Target: helix-turn-helix transcriptional regulator from *Desulfobacter*; the sequence may be a single domain of it: MSIKETLSVKLEKEYGPVTFGRALWAYRKGEEMTQTELAQALGISSSSLCDLEKGRTIPTVRRAAKIAKQLGQSEKMWVQLAVQDSFTDAGLNYRISVA

Starting nanobody, numbered sequentially along the chain: QVQLQESGGGLVQAGGSLRLSCAASGSIFSNYLVGWYRQAPGKEREFVAGIYFPGMTAYADSVKGRFTISRDNAKNTVYLQMNSLKPEDTAVYYCAVTDYDSAGRRLFGDGGPDYWGQGTQVTVSS

In silico complex, binder last:
Amino acid sequence: MSIKETLSVKLEKEYGPVTFGRALWAYRKGEEMTQTELAQALGISSSSLCDLEKGRTIPTVRRAAKIAKQLGQSEKMWVQLAVQDSFTDAGLNYRISVA
Amino acid sequence: QVQLQESGGGLVQAGGSLRLSCAASGSIFSNYLVGWYRQAPGKEREFVAGIYFPGMTAYADSVKGRFTISRDNAKNTVYLQMNSLKPEDTAVYYCAVTDYDSAGRRLFGDGGPDYWGQGTQVTVSS
């Protein structure tokens, strides 16, 4: 089966490379939640959530896995985002994946 | 395993509207990229619209402003509202998902969908 362009490619064009913070923001917006509401659901302060969403704080692997579990989401996806963010923040142009 | 069932296709006059539904069984859509693709006779299958989180959507240029994708996680269903239909929209429409629990999967920029529906015919007469 031949496909010229996939959803994944289109989303990257629309939003740029997806970061942990952008994905978290998008989750919250899609669930129609305020930052206060999501922060409460995650057991963190609203300012900590804002830092995560804006990319000012990159979560550790443990924190990313915990957030994914709390959201009912794939640990592989959210951990991969956090690790990729860490590489990007360090100026390293490696593409990583979680097996 | 995800099983996908499209519905809502049919014959409609140009300028008309249809709403396609993609219902999943077995798994919850909240972990997937869900997209609509279409294939006209003699053409390659092409991307139409897609959604990851309700706030992250993308559309093919040819359908922007006319088509709207949405999801209802409680019903495990994704919808494609198609307005102002044109004869050029005639195709078999497929629902497809990308499962990020698969090993080695990048979130974006890699590969195509993991699971496909059977397709639903949309025919727009002039």

The structures and binding effects described here are all computed predictions; nothing has been measured.

## Mutant 1

Ser30→Leu is a change in CDR1 of the starting nanobody, which serves as the first parent sequence. Does a greasy side chain help here?

Prediction: binding is about the same, and the parent sequence stays. Ser30 only grazes the target's Gln73, and Leu30 does no more. Elsewhere, the binder's Tyr100 loses its contact with the target's Met77. A likely reason for the lack of gain is that leucine finds only a polar neighbor here, not a greasy one.

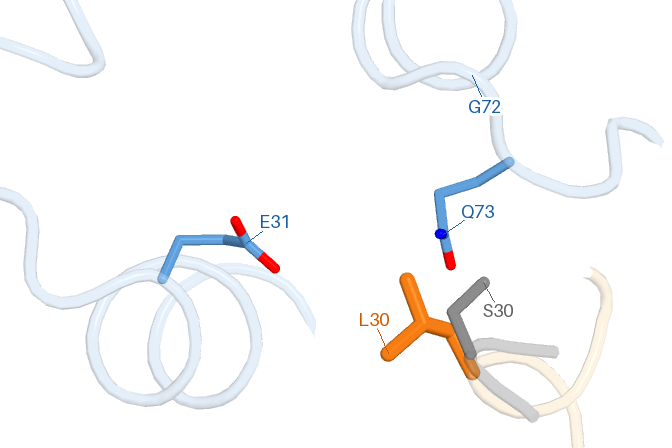
Ser30→Leu near the target's Glu31, Gly72 and Gln73, with the old side chain in gray, the new one in orange and the target's residues in blue. The close-ups each come from a single predicted structure, whose polar contacts are dashed; only those that persist from model to model count as bonds in the text.

## Mutant 2

Asn31→Leu + Ala58→Asn + Phe108→Trp + Gly111→Asp changes CDR1, CDR2 and two places in CDR3. How does the set compare with the parent sequence?

Prediction: it comes out behind, so none of the four is kept. In the parent, Asn31 touches the target's Gln73 and its side chain hydrogen-bonds to the backbone of Ser74. Ala58 rests against the target's Lys10 and Leu11, Phe108 against Glu12 and Val18, and Gly111 hardly meets Thr6. The mutant's placement is too uncertain to show new contacts. Leucine cannot replace the hydrogen bond of Asn31, which may contribute, but the changes are not separated.

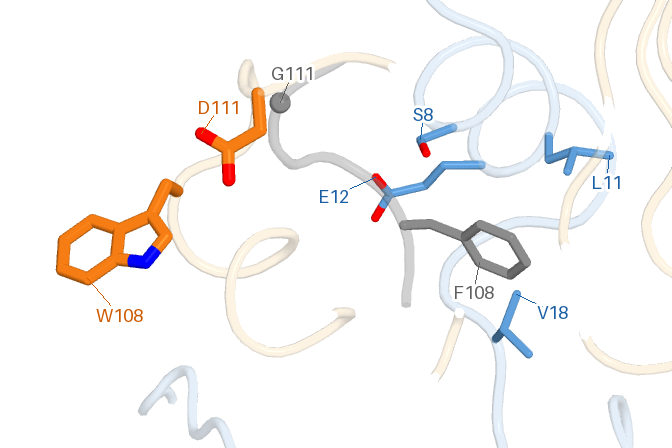
Phe108→Trp and Gly111→Asp, with the mutant laid onto the parent's pose, near the target's Ser8, Leu11, Glu12 and Val18.

## Mutant 3

Gly50→Tyr + Ala58→Val + Phe108→Val + Asp110→Thr combines two changes in CDR2 with two in CDR3. Is this a better set?

Prediction: the effect is strongly negative, and the parent sequence stands. Its Asp110 forms a salt bridge with the target's Arg95, Phe108 lies against Glu12 and Val18, Ala58 meets Lys10 and Leu11, and Gly50 only brushes Leu7. No trustworthy pose shows what replaces these contacts. Threonine has no charge to pair with Arg95, which probably hurts, though the blame cannot be assigned to one change.

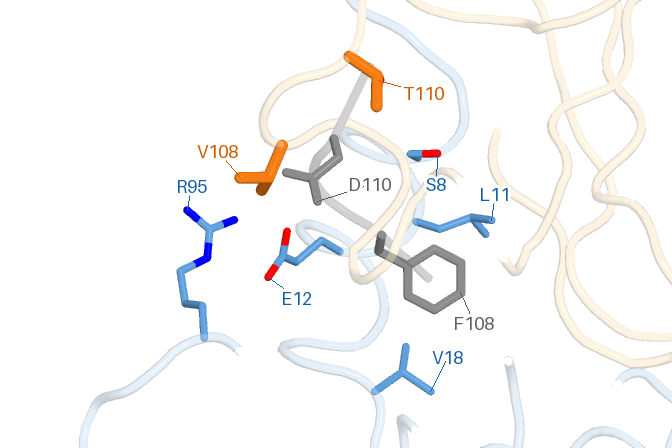
Phe108→Val and Asp110→Thr, with the mutant laid onto the parent's pose, near the target's Ser8, Leu11, Glu12, Val18 and Arg95.

## Mutant 4

Ile51→Val + Tyr52→Phe + Ala58→Asn + Phe108→Arg makes three changes in CDR2 and one in CDR3. What do they do together?

Prediction: the mutant is predicted to strengthen binding, and all four changes pass into the new parent sequence. Phe52 keeps Tyr52's contact with the target's Met77 and adds Val18. Asn58 keeps Lys10, gives up Leu11 and gains a hydrogen bond to Glu14, a polar match that may help. Val51, like Ile51, just reaches Leu7. Arg108 has no steady partner, whereas Phe108 touched Glu12 and Val18. The pose shifts, and Asn31, Tyr37 and Glu44 each lose a contact, so the gain belongs to the set.

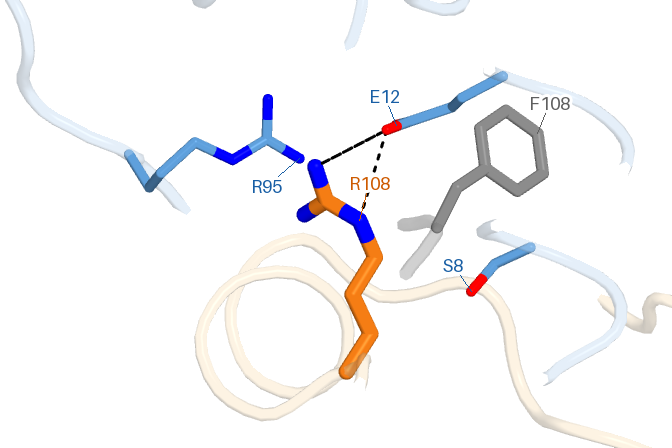
Phe108→Arg, with the old binder laid onto the new pose, near the target's Ser8, Glu12 and Arg95.

## Mutant 5

Tyr100→Arg is a single change in CDR3. Can a long, charged side chain stand in for an aromatic one?

Prediction: it is predicted to weaken binding greatly, and the parent sequence is retained. Tyr100 lies against the target's Val18. Arg100 has no dependable placement, so its own contacts are unknown. A plausible reason is that a positive charge suits a greasy valine less well than tyrosine's ring does.

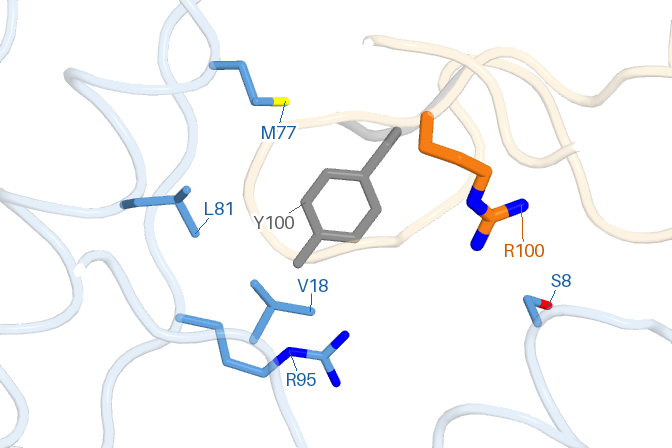
Tyr100→Arg near the target's Ser8, Val18, Met77, Leu81 and Arg95.

## Mutant 6

Phe53→His, in CDR2, swaps one ring for a smaller, more polar one. Is a ring of any kind enough?

Prediction: the mutant is predicted to diminish binding, and the change is dropped. Phe53 sits among the target's Ala23, Ala26, Met77 and Trp78, a largely greasy group. The modelled position of His53 is not reliable enough to describe. Histidine's polarity probably suits these neighbors less well.

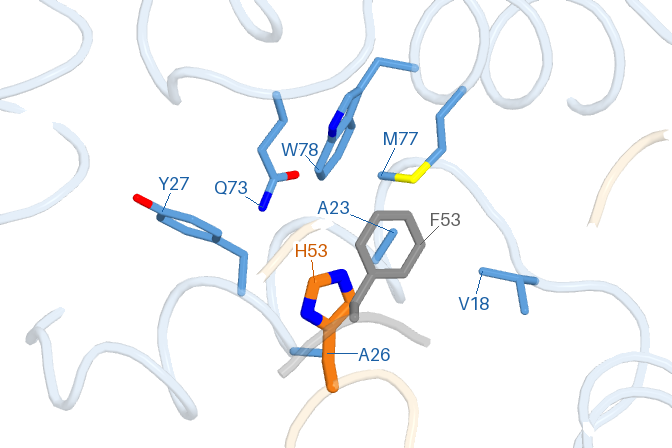
Phe53→His near the target's Val18, Ala23, Ala26, Tyr27, Gln73, Met77 and Trp78.

## Mutant 7

Leu33→Trp + Met56→Val + Arg106→Glu + Arg108→Asp spans all three CDRs. Does it improve on the parent sequence?

Prediction: it comes out behind, and the parent sequence is unchanged. The pose is a different one. Leu33 touches the target's Leu7, Ser8 and Leu11, while Trp33 meets Trp25, Lys29 and Gly30. Met56 loses Tyr15 and Ala26, with no steady replacement for Val56. Arg106 leaves Arg95, and both Glu106 and Asp108 merely skim Gln35. Tryptophan may be too bulky for leucine's old place, but no single change can be held responsible.

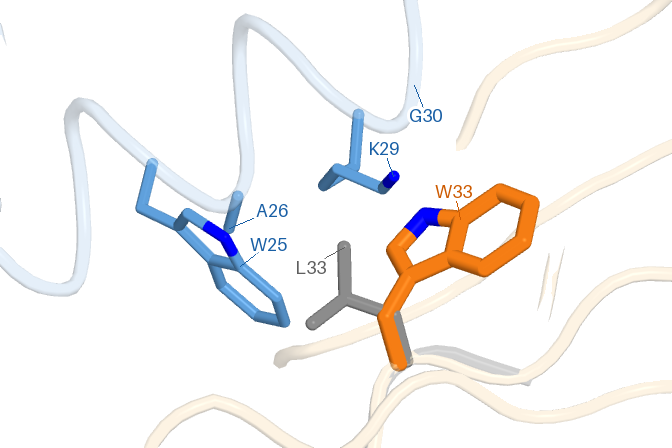
Leu33→Trp, with the old binder laid onto the new pose, near the target's Trp25, Ala26, Lys29 and Gly30.

## Mutant 8

Ser30→Glu returns to CDR1, this time with an acidic side chain. What does it do?

Prediction: the effect is positive, and Glu30 joins the parent sequence. Ser30's side chain hydrogen-bonds to the backbone of the target's Ser74; Glu30 instead rests against Ser74. Around it, Asn31 gains a hydrogen bond to Lys76, Phe53 reaches Leu81, and Pro54 forms a backbone-to-backbone hydrogen bond with Tyr27, while Leu33 loses Leu11. A longer, polar side chain seems to suit this polar edge, though much of the visible gain lies at neighboring positions.

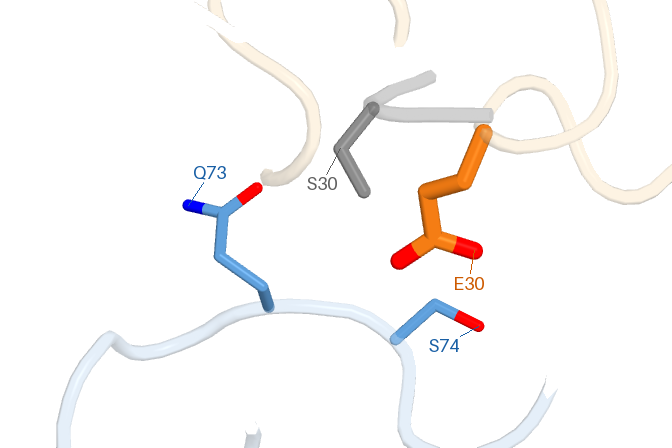
Ser30→Glu near the target's Gln73 and Ser74.

## Mutant 9

Arg108→Phe restores the starting residue at this CDR3 position, leaving the rest of the parent sequence alone. Does the aromatic ring now pay off?

Prediction: binding is predicted to drop sharply, so Arg108 stays. Arg108 has no steady target contact. The backbone of Phe108 gains a hydrogen bond to the target's Arg95, but its ring has no listed partner. Asn31 loses Lys76, and Pro54 trades Tyr27 for Gly30. A greasy ring without a greasy partner may be costly, yet the contacts do not fully account for so large a fall.

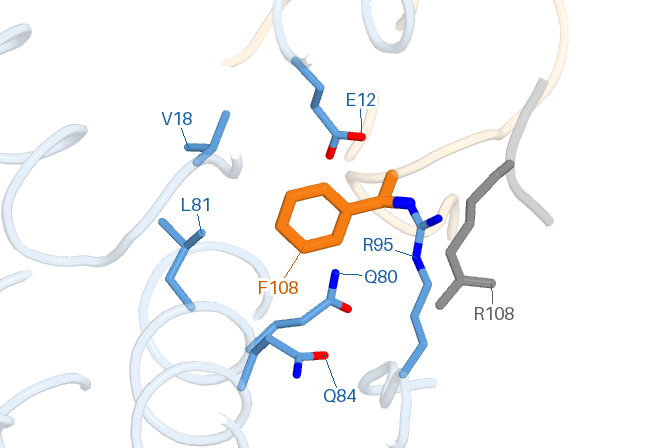
Arg108→Phe, with the old binder laid onto the new pose, near the target's Glu12, Val18, Gln80, Leu81, Gln84 and Arg95.

## Mutant 10

Pro54→Gly + Asn58→Leu + Tyr100→Asp + Gly109→Ala changes two residues in CDR2 and two in CDR3. Does the combination help?

Prediction: it comes out far behind, and none of it is carried forward. Gly54 keeps the backbone hydrogen bond with the target's Tyr27 and adds one to Gln73, but loses Pro54's side-chain contacts with both. Leu58 swaps the hydrogen bond to Glu14 for contacts with Leu7, Lys10 and Leu11. Asp100 still touches Met77 but exchanges a hydrogen bond to Arg95 for one to Ser74. Residue 109 has no steady contact either way. The pose shifts, and Leu33 loses Leu7 and Ser8. Aspartate's lack of a ring may matter, but new contacts elsewhere leave the result only partly explained.

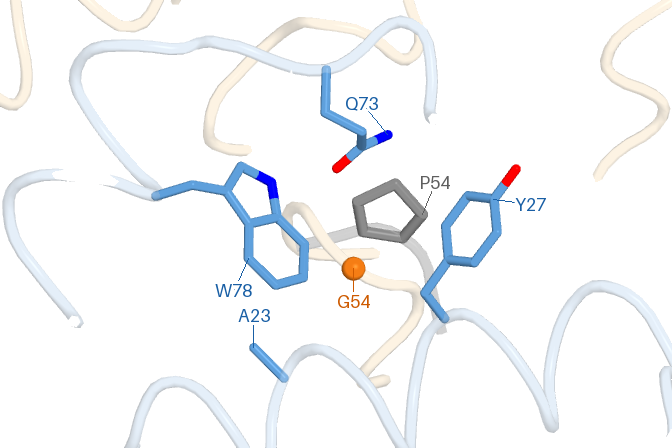
Pro54→Gly near the target's Ala23, Tyr27, Gln73 and Trp78.

## Mutant 11

Met56→Leu exchanges one greasy CDR2 side chain for another. Are the two interchangeable?

Prediction: the effect is negative, and Met56 remains. It touches the target's Tyr15, Val18, Ala23 and Ala26; Leu56 keeps Tyr15 and Ala26, adds Arg22, and misses Val18 and Ala23. Nearby, Asn31 loses Lys76 and Pro54 loses Tyr27, while Glu30, Pro54 and Gly55 pick up other contacts. Leucine's shorter, branched shape may fill this spot less well.

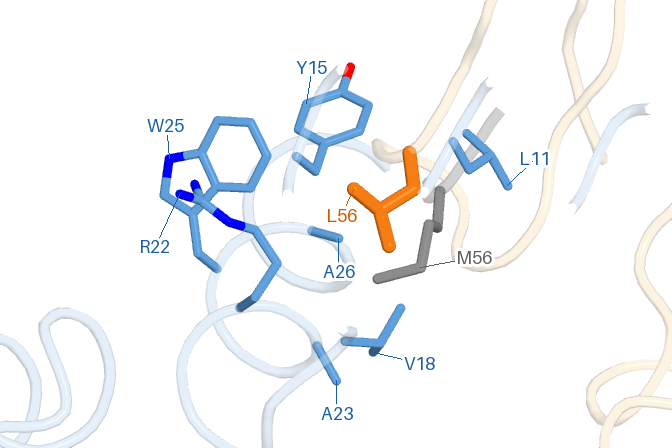
Met56→Leu near the target's Leu11, Tyr15, Val18, Arg22, Ala23, Trp25 and Ala26.

## Mutant 12

Gly104→Phe puts a large ring in CDR3 where there was no side chain. Is there room for it?

Prediction: the mutant is predicted to boost binding, and Phe104 enters the parent sequence. Gly104 scarcely meets the target's Arg95, whereas Phe104 lies against Ser8, Leu11, Glu12 and Val18. Asn31 exchanges Lys76 for a hydrogen bond to Ser74, and Phe53 loses Leu81. The likely benefit is greasy surface placed against Leu11 and Val18.

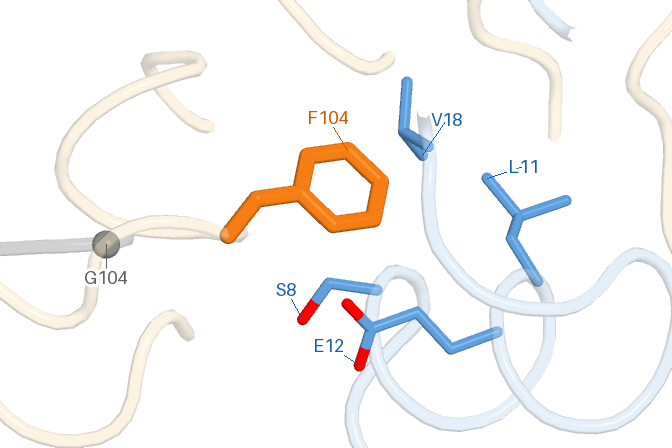
Gly104→Phe, with the old binder laid onto the new pose, near the target's Ser8, Leu11, Glu12 and Val18.

## Mutant 13

Gly50→Ile + Val51→Asp + Arg105→Thr + Arg106→His alters two neighbors in CDR2 and two in CDR3. Can the parent sequence spare them?

Prediction: the set is predicted to weaken binding severely, and it is discarded. Arg105 touches the target's Gln80, Arg95 and Ile96, and its side chain hydrogen-bonds to Gln84 and to the backbone of Ile96. Arg106 forms a salt bridge with Glu12. Gly50 and Val51 only graze Leu7. The mutant has no reliable pose. Threonine is too short to match arginine's reach, a probable part of the loss, though the four changes are not separated.

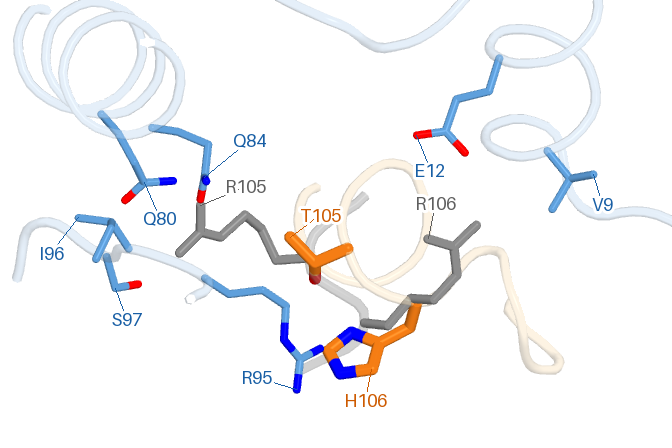
Arg105→Thr and Arg106→His, with the mutant laid onto the parent's pose, near the target's Val9, Glu12, Gln80, Gln84, Arg95, Ile96 and Ser97.

## Mutant 14

Phe52→Ile, in CDR2, keeps a greasy side chain but removes the ring. Does the ring matter?

Prediction: the effect is strongly negative, so Phe52 is kept. Phe52 lies against the target's Met77; Ile52 cannot be placed with confidence. Isoleucine is smaller and not aromatic, so it probably covers Met77 less well.

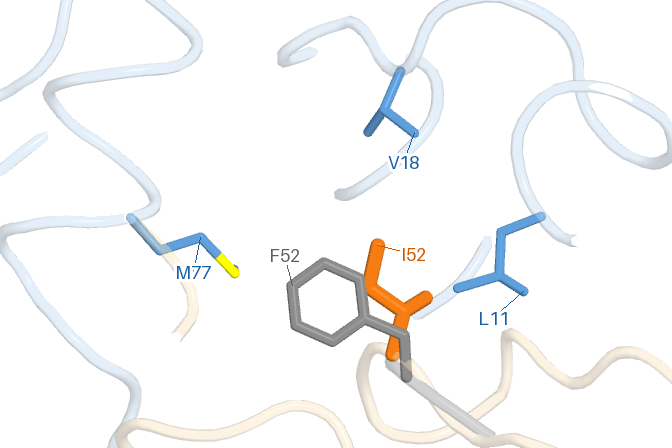
Phe52→Ile near the target's Leu11, Val18 and Met77.

## Mutant 15

Asn31→Ile + Leu33→Ile + Val34→Leu + Asp101→Gly changes three CDR1 residues and one in CDR3. How does it fare?

Prediction: it falls far behind, and the parent sequence holds. There, Asn31 hydrogen-bonds to the target's Ser74 and Asp101 to Gln80. Leu33 touches Leu7, Ser8 and Leu11, and Val34 slightly meets Leu7. The new pose is too uncertain to read. Isoleucine and glycine have no polar side-chain group to replace the two hydrogen bonds, a likely cost within a set that cannot be untangled.

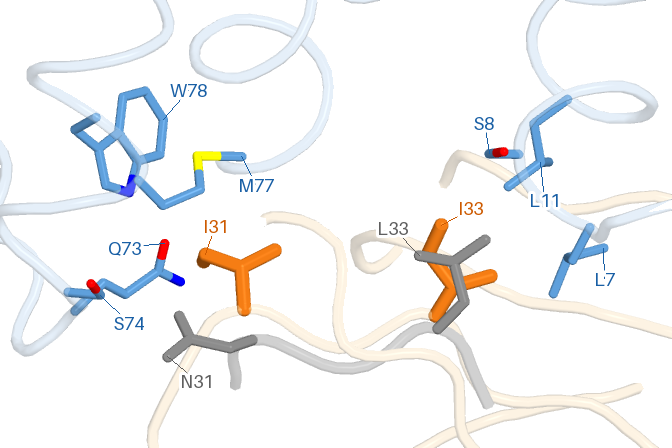
Leu33→Ile and Asn31→Ile near the target's Leu7, Ser8, Leu11, Gln73, Ser74, Met77 and Trp78.

## Mutant 16

Met56→Leu is tried again, now with Phe104 present. Does the new surrounding alter the answer?

Prediction: the mutant is predicted to diminish binding, and Met56 stays. Met56 touches the target's Leu11, Tyr15, Arg22 and Ala26; Leu56 swaps Leu11 for Val18 and keeps the rest. Gly55 loses its backbone hydrogen bond to Tyr15, and Arg105 loses Gln80, while Glu44, Phe52 and Phe104 gain contacts. Leucine's different shape may disturb the fit, but the mixed contacts explain little.

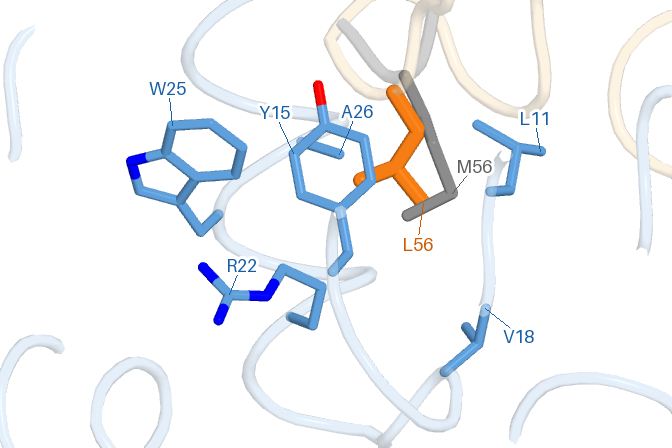
Met56→Leu near the target's Leu11, Tyr15, Val18, Arg22, Trp25 and Ala26.

## What this target wants from a binder

The best predicted design is the parent sequence carrying Ser30→Glu + Ile51→Val + Tyr52→Phe + Ala58→Asn + Gly104→Phe + Phe108→Arg: QVQLQESGGGLVQAGGSLRLSCAASGSIFENYLVGWYRQAPGKEREFVAGVFFPGMTNYADSVKGRFTISRDNAKNTVYLQMNSLKPEDTAVYYCAVTDYDSAFRRLRGDGGPDYWGQGTQVTVSS

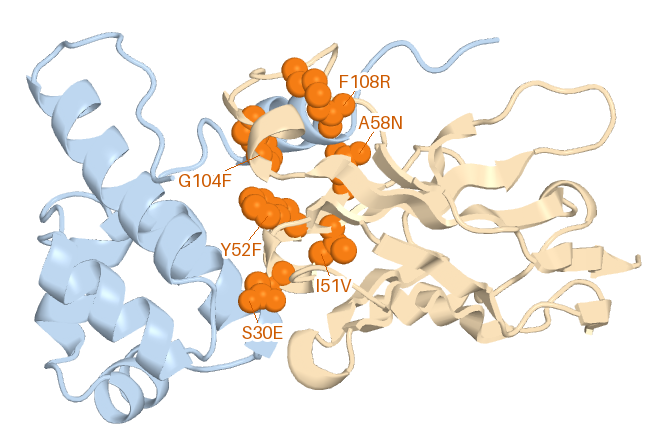
The whole final complex, with the target in pale blue, the binder in pale orange and the side chains that differ from the start as orange spheres.

It is predicted to bind far better than the starting nanobody, and its modelled interface is moderately confident.

The predictions favor greasy side chains against the target's helices. At binder position 52 they favor an aromatic ring against Met77: phenylalanine serves, isoleucine does not. Position 53 wants phenylalanine rather than histidine, and position 56 wants methionine rather than leucine. Phenylalanine at 104 gains by covering Leu11 and Val18. Tyrosine at 100 is favored over arginine; aspartate also appears in a losing set. Leucine at 33 is part of the same greasy contact, but its replacements were only tried in company.

Around this core, polar partners matter. At position 30, glutamate helps while leucine adds nothing. Asn31, Asp101, Arg105 and Arg106 make polar or charged contacts in the best design, and sets that remove them lose, though no single change there is isolated. Asparagine at 58 can hydrogen-bond to the target's Glu14, but it appears in both a winning and a losing set, so its own value is open. Arginine at 108 is favored over phenylalanine in the improved background, without a contact that explains why.

What the predictions advise against is trading a ring for a charge or a smaller side chain where the target is greasy, adding grease where it finds no partner, and changing several contact residues at once.